# An antibody at the active site of thioredoxin

A tryptophan stands just ahead of the two active-site cysteines in thioredoxin from Candidatus Schneideria nysicola. The antibody Fv followed here covers it and the neighbouring loops and helices. All structures and outcomes are computed rather than measured, so the predicted effects on binding may be mistaken.

Target: MNNVDNKIIYLNDKNFDKVVLQSDTACLVDFWADWCAPCKQISAILDEICKDFDKNLIIAKLNVSEYTSIANKYNIRSIPTLLLFRNGEVIANKTGSCSKEQLMTFLRTSI

Starting antibody: VH: QVQLLESGAELARPGASVKLSCKASGYTISDFDMQWVRQRPGQGLEWIGAIDPFAGTTRYSQKFKGKATLTADTSSSTASMQLSSLASEDSAVYYCARIGFRDDYWGQGTSVTVSS VL: DIQMTQSPSSLSASLGGKVTITCKANQDIRGNVAWYQHKPGKGPRLLIYYASRLQSGISSRFSGSGSGRDYSFSISNLEPEDAATYYCLQLRSIFLTFGGGTKLEIK

The predicted pose of the binder on its target:
């Protein structure tokens, strides 16, 4: 079985710390909700690019409507928002719609 | 500071069309959806539809399909709604809004009056 | 399509009192509801997001609760400025729906 689906992790209040904060690997967290049309476009881009990354980046998603306390902890006010974590800390962020090329530039310049 | 400034009041005849505008400042309009909402006199709020200005895609409440047409011009930071085939029932205050997770911004409303 | 049935359509209450307004969805919306205050001449004002979360700068006299299809909104210690129309809004999908509204008068 291909590991592609296992590279996009759906976060909850039980796995957030382990996947995002305690990992040695950089983690991109996509904050989204069902009502957010641009979030669906970001999701499609993430599905596409997750096949292009090796073990150097974890891609994860957090539904702000379901896990509101986590979203508030990181001061998420608008979606879509991407936060890049390394060693338990936010090292970069990007808010709003973007193209695949803009997302890749964001990742290359931040990692 | 995010602001949504709507165009001025409109007076129209039945059967005509009007185009309402919503100018955004304090953010890049292609970053987020723009919603449109109306309130007829003595009635509640009704959601009309929304546009994703980045993708140029739209969606509408079934009631407003064929009535409302949403557009956006990112170079002028303006979202617009055209209302066609106006009838007295279309007389209302029309709002644009950026509805976010916690960020929530509304225009001041545009009054449209359709009179015979 | 998701429909929101809001009750009551109007009510009248005394200063210092408490009121409760309800919204029922025609399907499970998983807490994806917001509550708004609307006064004539102004745009709607967000009070409660995601069913129970109080918006920044909003008095803790406002509260929300519920799950599944059934949601409630309450105002305690009513003040004169609470006279307004209140709406629920479902955000379960990219197609939004307001409840019918509740006009609150303060006596």
């Amino acid at each position: 079985m291909n590991n592609v689906d296992n590279k996009i992790i759906y976060l909850n209040d039980k796995n957030f710390d382990k996947v995002v904060l305690q990992s040695d690997t950089a983690c991109l967290v996509d904050f989204w909700a069902d009502w957010c049309a641009p979030c669906k476009q970001i999701s499609a881009i993430l599905d596409e690019i997750c096949k292009d990354f090796d073990k150097n980046l974890i891609i994860a998603k957090l539904n702000v409507s379901e896990y509101t306390s986590i979203a508030n902890k990181y001061n998420i006010r608008s979606i879509p928002t991407l936060l890049l974590f390394r060693n338990g800390e936010v090292i970069a962020n990007k808010t709003g719609s973007c193209s695949k090329e803009q997302l890749m530039t964001f990742l290359r310049t931040s990692i | 500071q995010v602001q949504l400034l709507e165009s001025g009041a409109e007076l129209a005849r039945p059967g005509a069309s009007v185009k309402l505008s919503c100018k955004a400042s304090g953010y890049t309009i292609s970053d987020f959806d723009m919603q449109w909402v109306r309130q007829r006199p003595g009635q509640g709020l009704e959601w009309i539809g929304a546009i994703d200005p980045f993708a140029g895609t739209t969606r509408y409440s079934q009631k407003f399909k064929g009535k409302a047409t949403l557009t956006a011009d990112t170079s002028s930071s303006t979202a617009s709604m055209q209302l066609s085939s106006l009838a007295s029932e279309d007389s209302a205050v029309y709002y644009c809004a950026r509805i976010g997770f916690r960020d929530d911004y509304w225009g001041q409303g545009t009054s449209v009056t359709v009179s015979s | 399509d998701i429909q929101m049935t809001q009750s009551p359509s109007s009510l009248s209450a005394s200063l210092g009192g408490k009121v409760t307004i309800t919204c029922k969805a025609n399907q499970d919306i998983r807490g994806n509801v917001a509550w708004y205050q609307h006064k004539p001449g102004k745009g709607p004002r967000l009070l409660i997001y995601y069913a129970s979360r109080l918006q920044s700068g909003i008095s803790s006299r406002f509260s929300g609760s519920g799950s599944g299809r059934d949601y409630s909104f309450s105002i305690s210690n009513l003040e004169p400025e609470d006279a307004a129309t209140y709406y629920c809004l479902q955000l379960r999908s990219i197609f939004l729906t307001f409840g019918g509204g509740t006009k609150l008068e303060i006596k």

Numbering runs sequentially along each chain. Each mutant is compared with the parent sequence, the best design so far.

## CDR-L3 and CDR-H3

The first mutant, light-chain Leu91 to Trp with light-chain Arg92 to Gly, ranks far worse than the parent sequence. Trp91 lies against target Trp35 as leucine does, but glycine gives up the salt bridge to target Asp34. Light-chain Arg30 picks up that aspartate, while other contacts loosen. Either mutation could be responsible.

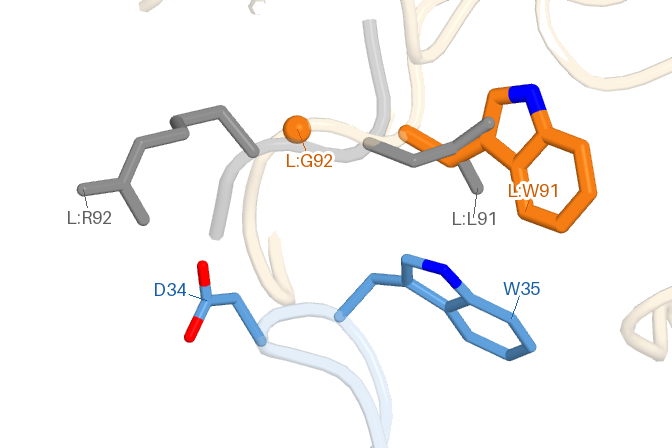
Light-chain Leu91 to Trp and Arg92 to Gly beside target Asp34 and Trp35, with old side chains gray, new ones orange and target residues blue. Dashes in these pictures mark polar contacts in a single prediction; the text counts only contacts that most of the models share.

Heavy-chain Phe101 to Tyr, together with light-chain Ile94 to Leu, ranks better. Tyrosine keeps the ring's packing against target Val64, Thr68, Ala71, Ile76 and Arg77 and adds a hydrogen bond to Asn72. Leu94 retains target Trp35 and Ala37 and also reaches Lys40. Either gain may matter, and both mutations enter the parent sequence.

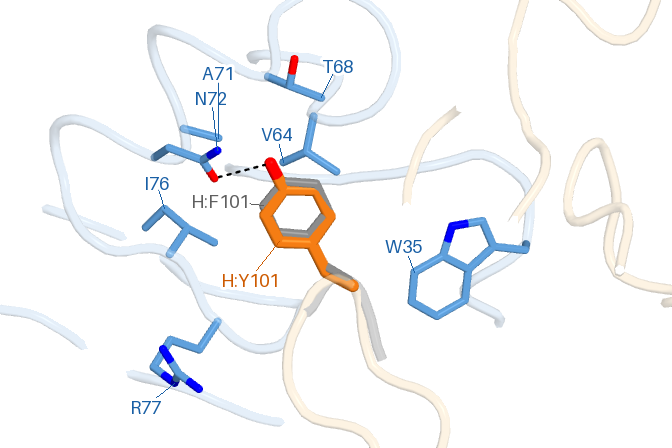
Heavy-chain Phe101 to Tyr among target Val64, Thr68, Ala71, Asn72, Ile76 and Arg77.

## The light-chain rim and the Arg77 loop

Combining light-chain Arg30 to Thr with light-chain Tyr49 to Phe gives a mutant that scores far below the parent sequence. Short, neutral threonine cannot replace arginine's salt bridge to target Glu66, and phenylalanine lacks the hydroxyl that bonds to target Asn72. Neither keeps a stable contact, suggesting that at least one of these polar links matters.

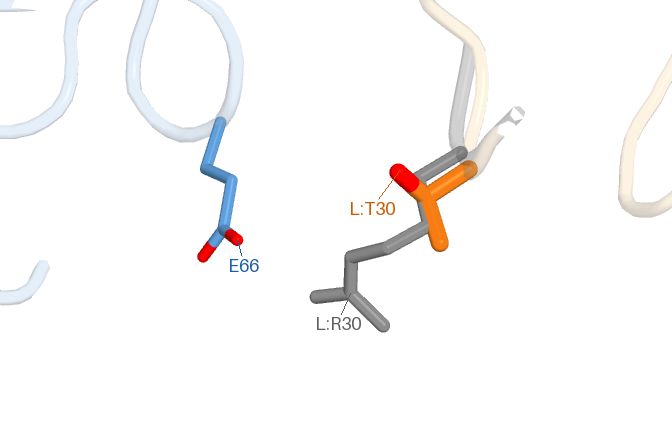
Light-chain Arg30 to Thr near target Glu66.

With heavy-chain Arg102 to Lys and light-chain Ser93 to Asn, the ranking is essentially unchanged, and the parent sequence stays. Lysine preserves the packing and backbone hydrogen bonding with target Arg77, along with the closeness of two positive charges. Asn93, like serine, only grazes target Asp34 and Trp35.

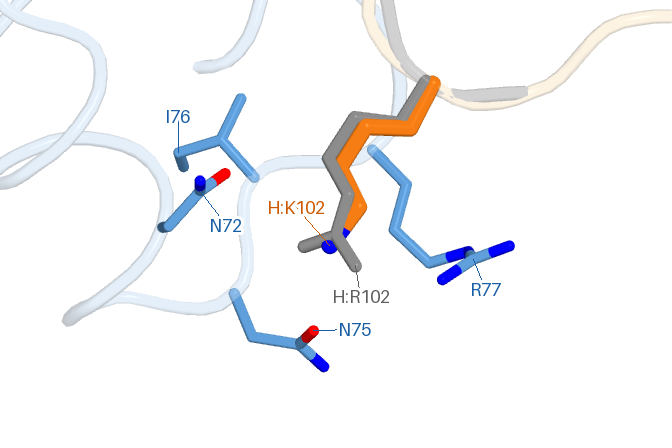
Heavy-chain Arg102 to Lys beside target Ile76 and Arg77.

Light-chain Arg53 to Lys plus light-chain Leu94 to Val ranks much worse. Arginine hydrogen-bonds to target Thr68 and Ser69, whereas lysine hardly reaches Thr68. The shorter valine holds target Trp35 and Ala37 but loses Lys40. Both swaps look conservative, yet each removes a contact.

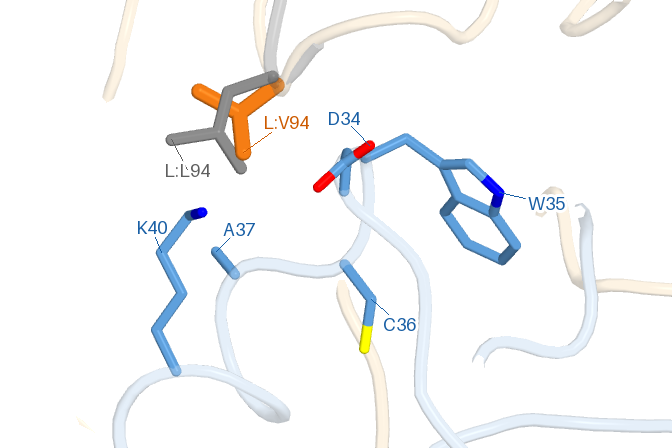
Light-chain Leu94 to Val near target Trp35, Ala37 and Lys40.

The mutant carrying heavy-chain Phe32 to His and heavy-chain Asp103 to Thr scores far below the parent sequence. No reliable binding mode emerges, so only the old contacts offer clues. Phe32 rests on target Ser78, Ile79, Pro80, Thr95 and Gly96, a patch that may suit polar histidine poorly. Asp103 forms a salt bridge with target Arg77, which threonine cannot do, and a hydrogen bond to Ser78.

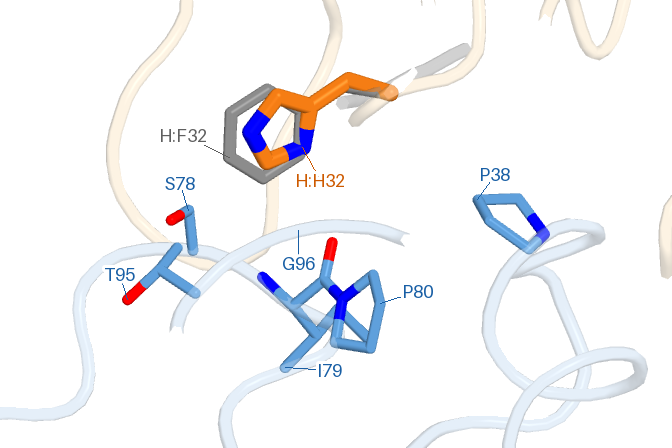
Heavy-chain Phe32 to His by target Ser78, Ile79, Pro80, Thr95 and Gly96.

## CDR-H2 and the active-site helix

Heavy-chain Asp52 to Tyr and heavy-chain Ala55 to Glu together score above the parent sequence. Aspartate packs only against target Pro38, while tyrosine spans Ala37, Pro38, Gln41 and Ser97, hydrogen-bonding to the last two. Glu55 settles against Gln41, which alanine scarcely meets. The wider coverage apparently outweighs some contacts with Ser97 lost by heavy-chain Ser30, Asp31 and Phe54. Both mutations are carried forward.

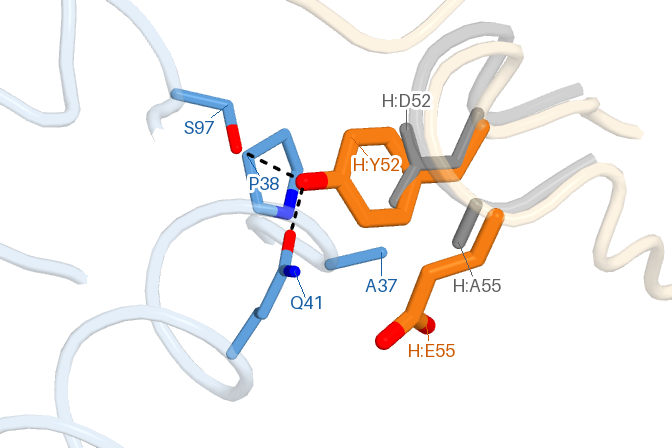
Heavy-chain Asp52 to Tyr and Ala55 to Glu beside target Ala37, Pro38, Gln41 and Ser97.

## CDR-H1 and CDR-H3

Pairing heavy-chain Asp31 to Ile with heavy-chain Asp103 to Ser ranks far worse. The antibody cannot be placed with confidence. In the parent sequence, Asp31 lies against target Gly96 and bonds backbone to backbone with Ser97. Serine at 103 has no charge to offer target Arg77, a plausible cause, though the isoleucine may contribute.

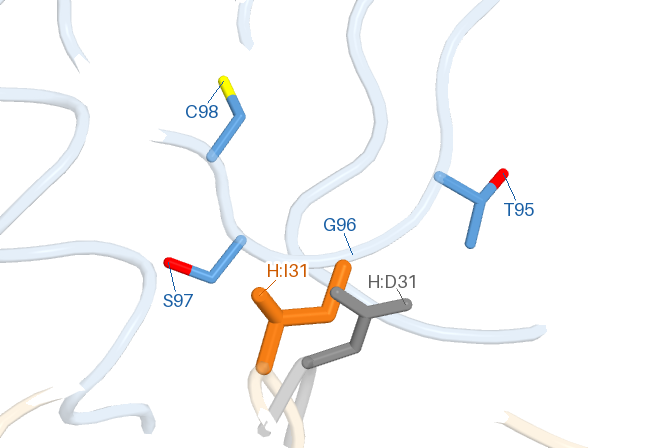
Heavy-chain Asp31 to Ile, laid onto the parent sequence's pose, near target Gly96 and Ser97.

On its own, heavy-chain Arg102 to Phe scores far below the parent sequence. The ring packs against target Ile76 and Arg77 and removes the like-charge pairing, but the backbone hydrogen bond to Arg77 disappears, as does the bond from heavy-chain Arg98 to target Ser78. Since lysine keeps that backbone bond, a long, flexible side chain may help the loop sit properly.

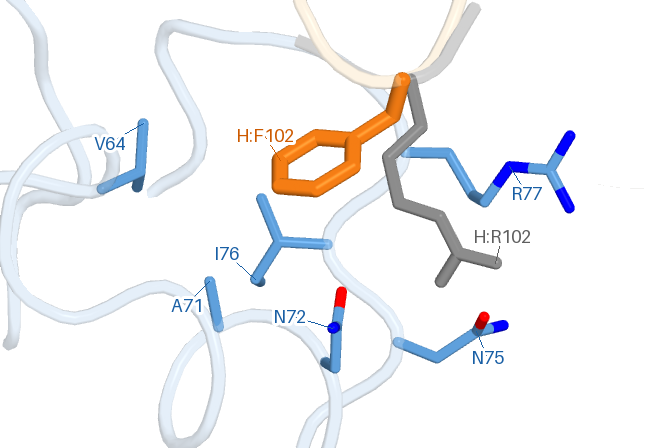
Heavy-chain Arg102 to Phe beside target Ile76 and Arg77.

Heavy-chain Tyr101 to Asp also ranks much worse. The modelled antibody shifts to a different pose, with the aspartate forming a salt bridge to target Arg108. A small, charged group probably cannot fill the partly hydrophobic site around target Val64, Ala71 and Ile76 that both phenylalanine and tyrosine occupy.

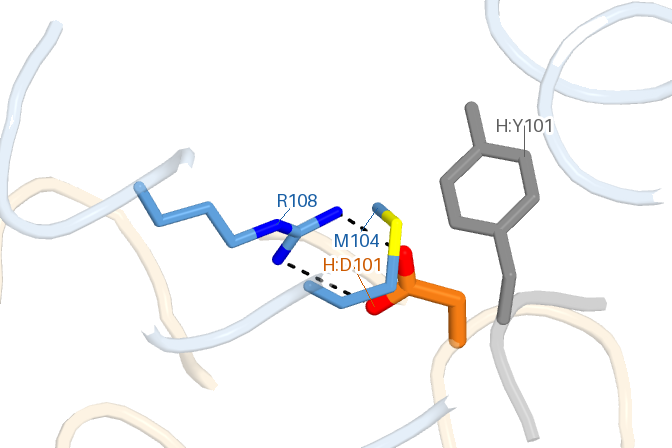
Heavy-chain Tyr101 to Asp near target Met104 and Arg108, with the old antibody laid onto the new pose.

## Around target Ala37, Arg77 and Ser97

For heavy-chain Tyr52 to Val with light-chain Leu94 to Ile, the result is a far worse ranking. Valine touches only target Pro38, surrendering the hydrogen bonds to Gln41 and Ser97. Isoleucine, like valine at 94, misses target Lys40. Other hydrogen bonds to target Trp35 and Ala37 also go, and new contacts elsewhere apparently fail to compensate.

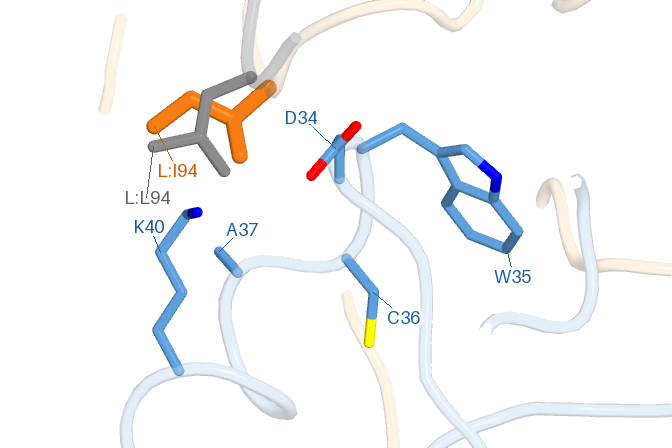
Light-chain Leu94 to Ile near target Trp35, Ala37 and Lys40.

Heavy-chain Asp31 to Asn scores level with the parent sequence and is not adopted. Asparagine keeps the contacts with target Gly96 and Ser97 and adds another hydrogen bond to Ser97, while a few contacts shift elsewhere. The negative charge seems dispensable here.

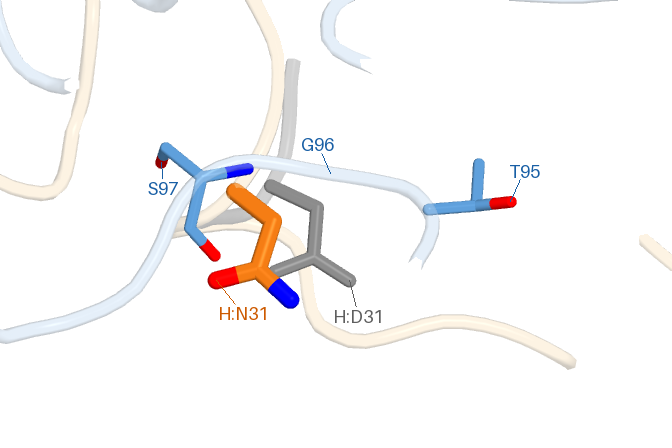
Heavy-chain Asp31 to Asn beside target Gly96 and Ser97.

Heavy-chain Asp33 to Leu, alongside light-chain Ser93 to Leu, ranks far worse. The prediction settles on no trustworthy pose. Asp33 hydrogen-bonds to the backbone of target Ala37 and packs against Pro38, and leucine's side chain cannot make that bond. Ser93 has little contact to lose, although added bulk there could interfere.

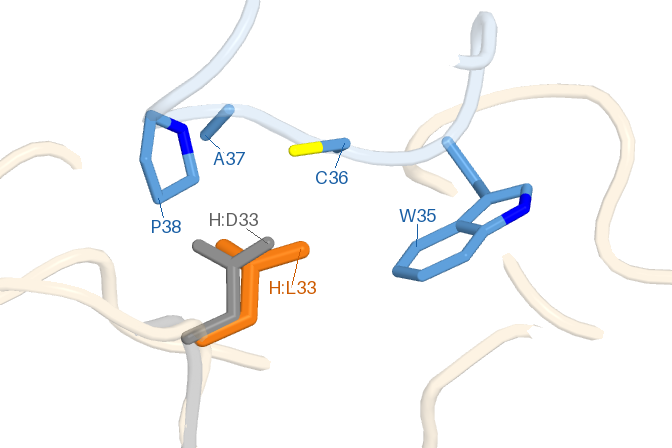
Heavy-chain Asp33 to Leu, laid onto the parent sequence's pose, by target Ala37 and Pro38.

A mutant with heavy-chain Asp103 to Tyr and light-chain Tyr49 to Gly scores below the parent sequence. Tyr103 still leans on target Arg77, but without the salt bridge or the hydrogen bonds to Arg77 and Ser78. Glycine loses target Asn72, which heavy-chain Arg102 now engages. The remaining packing may explain why the drop is milder than in the mutants with threonine or serine at 103, but the accompanying mutations differ.

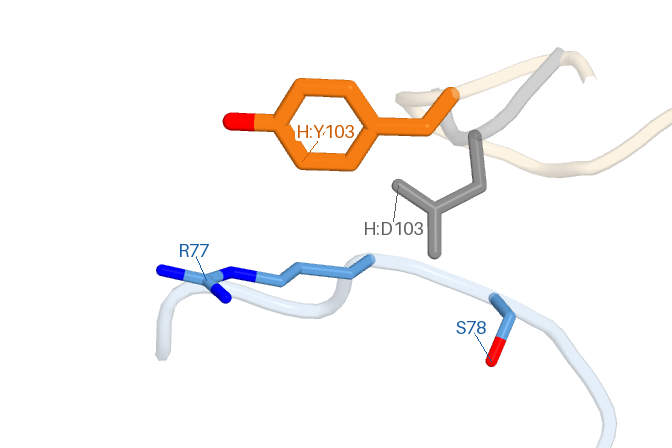
Heavy-chain Asp103 to Tyr beside target Arg77 and Ser78.

Heavy-chain Asp33 to Thr, made alone, ranks much worse. Threonine makes only glancing contact with target Ala37 and Pro38, and the hydrogen bond to the Ala37 backbone is gone. Polarity alone seems insufficient. Aspartate probably fits because its carboxylate can accept a bond from an exposed backbone amide at the start of a helix.

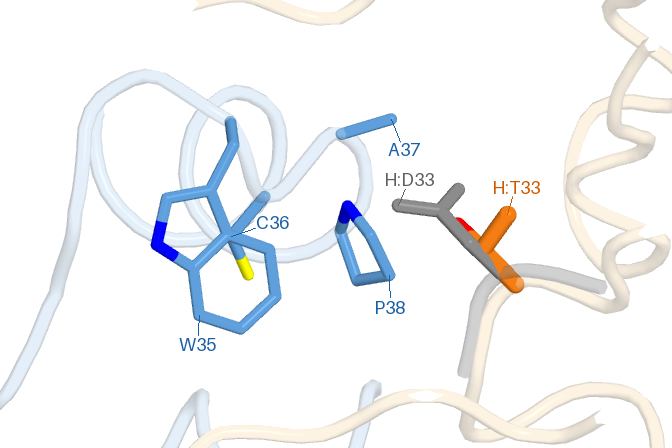
Heavy-chain Asp33 to Thr near target Ala37 and Pro38.

Heavy-chain Phe54 to Arg scores above the parent sequence. Phenylalanine packs against target Gln41, Cys98 and Ser99, whereas arginine keeps Cys98 and hydrogen-bonds to both the backbone and side chain of Ser97. Heavy-chain Asp31 regains a bond to Ser97, and heavy-chain Glu55 gains one to Gln41. This polar edge appears to prefer a hydrogen-bond donor, and the mutation is kept.

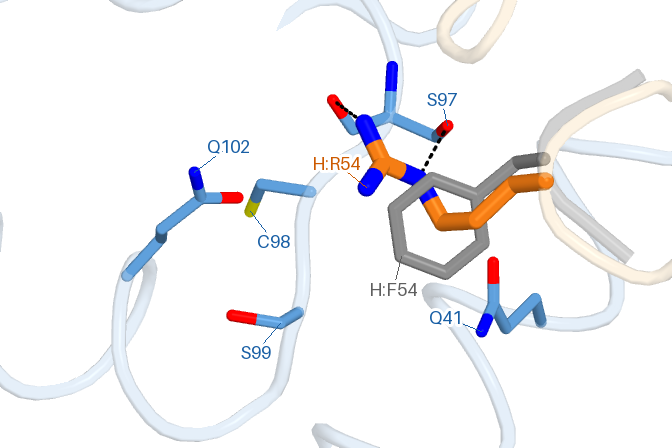
Heavy-chain Phe54 to Arg beside target Gln41, Ser97, Cys98 and Ser99.

## The whole interface

The best design carries heavy-chain Tyr52, Arg54, Glu55 and Tyr101 and light-chain Leu94. It ranks far better than the starting antibody, and its interface is predicted with confidence.

Final antibody: VH: QVQLLESGAELARPGASVKLSCKASGYTISDFDMQWVRQRPGQGLEWIGAIYPREGTTRYSQKFKGKATLTADTSSSTASMQLSSLASEDSAVYYCARIGYRDDYWGQGTSVTVSS VL: DIQMTQSPSSLSASLGGKVTITCKANQDIRGNVAWYQHKPGKGPRLLIYYASRLQSGISSRFSGSGSGRDYSFSISNLEPEDAATYYCLQLRSLFLTFGGGTKLEIK

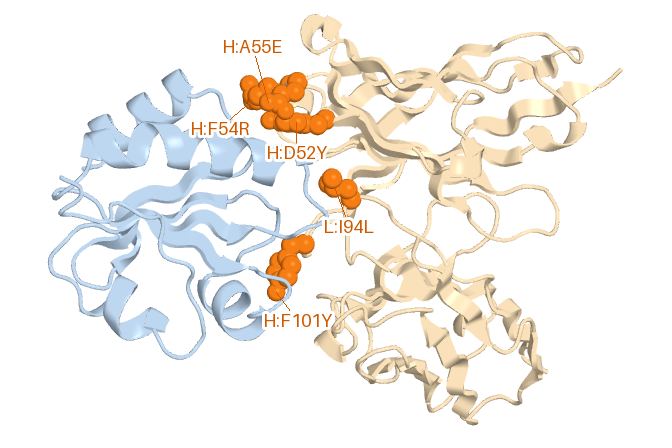
The final complex, with the target pale blue, the antibody pale orange and side chains that differ from the start as orange spheres.

The predictions favor an aromatic ring at heavy-chain 101, with tyrosine also reaching target Asn72, and aspartate at heavy-chain 33 for the backbone of target Ala37. Target Ser97 and Gln41 appear to reward long side chains that hydrogen-bond, as heavy-chain Arg54 shows alone and Tyr52 and Glu55 suggest together. Heavy-chain 102 accepts arginine or lysine, and heavy-chain 31 aspartate or asparagine.

Paired mutations give less certain support to heavy-chain Asp103 against target Arg77, heavy-chain Phe32 near target Ile79, and light-chain Leu91 and Leu94 around target Trp35. The same holds for the light-chain rim, where Arg30, Tyr49, Arg53 and Arg92 meet target Glu66, Asn72, Ser69 and Asp34, respectively.

The changes to avoid, by these predictions, are replacing heavy-chain Asp33, putting a small acid at heavy-chain 101 or phenylalanine at 102, and trimming side chains that make salt bridges or hydrogen bonds across the interface.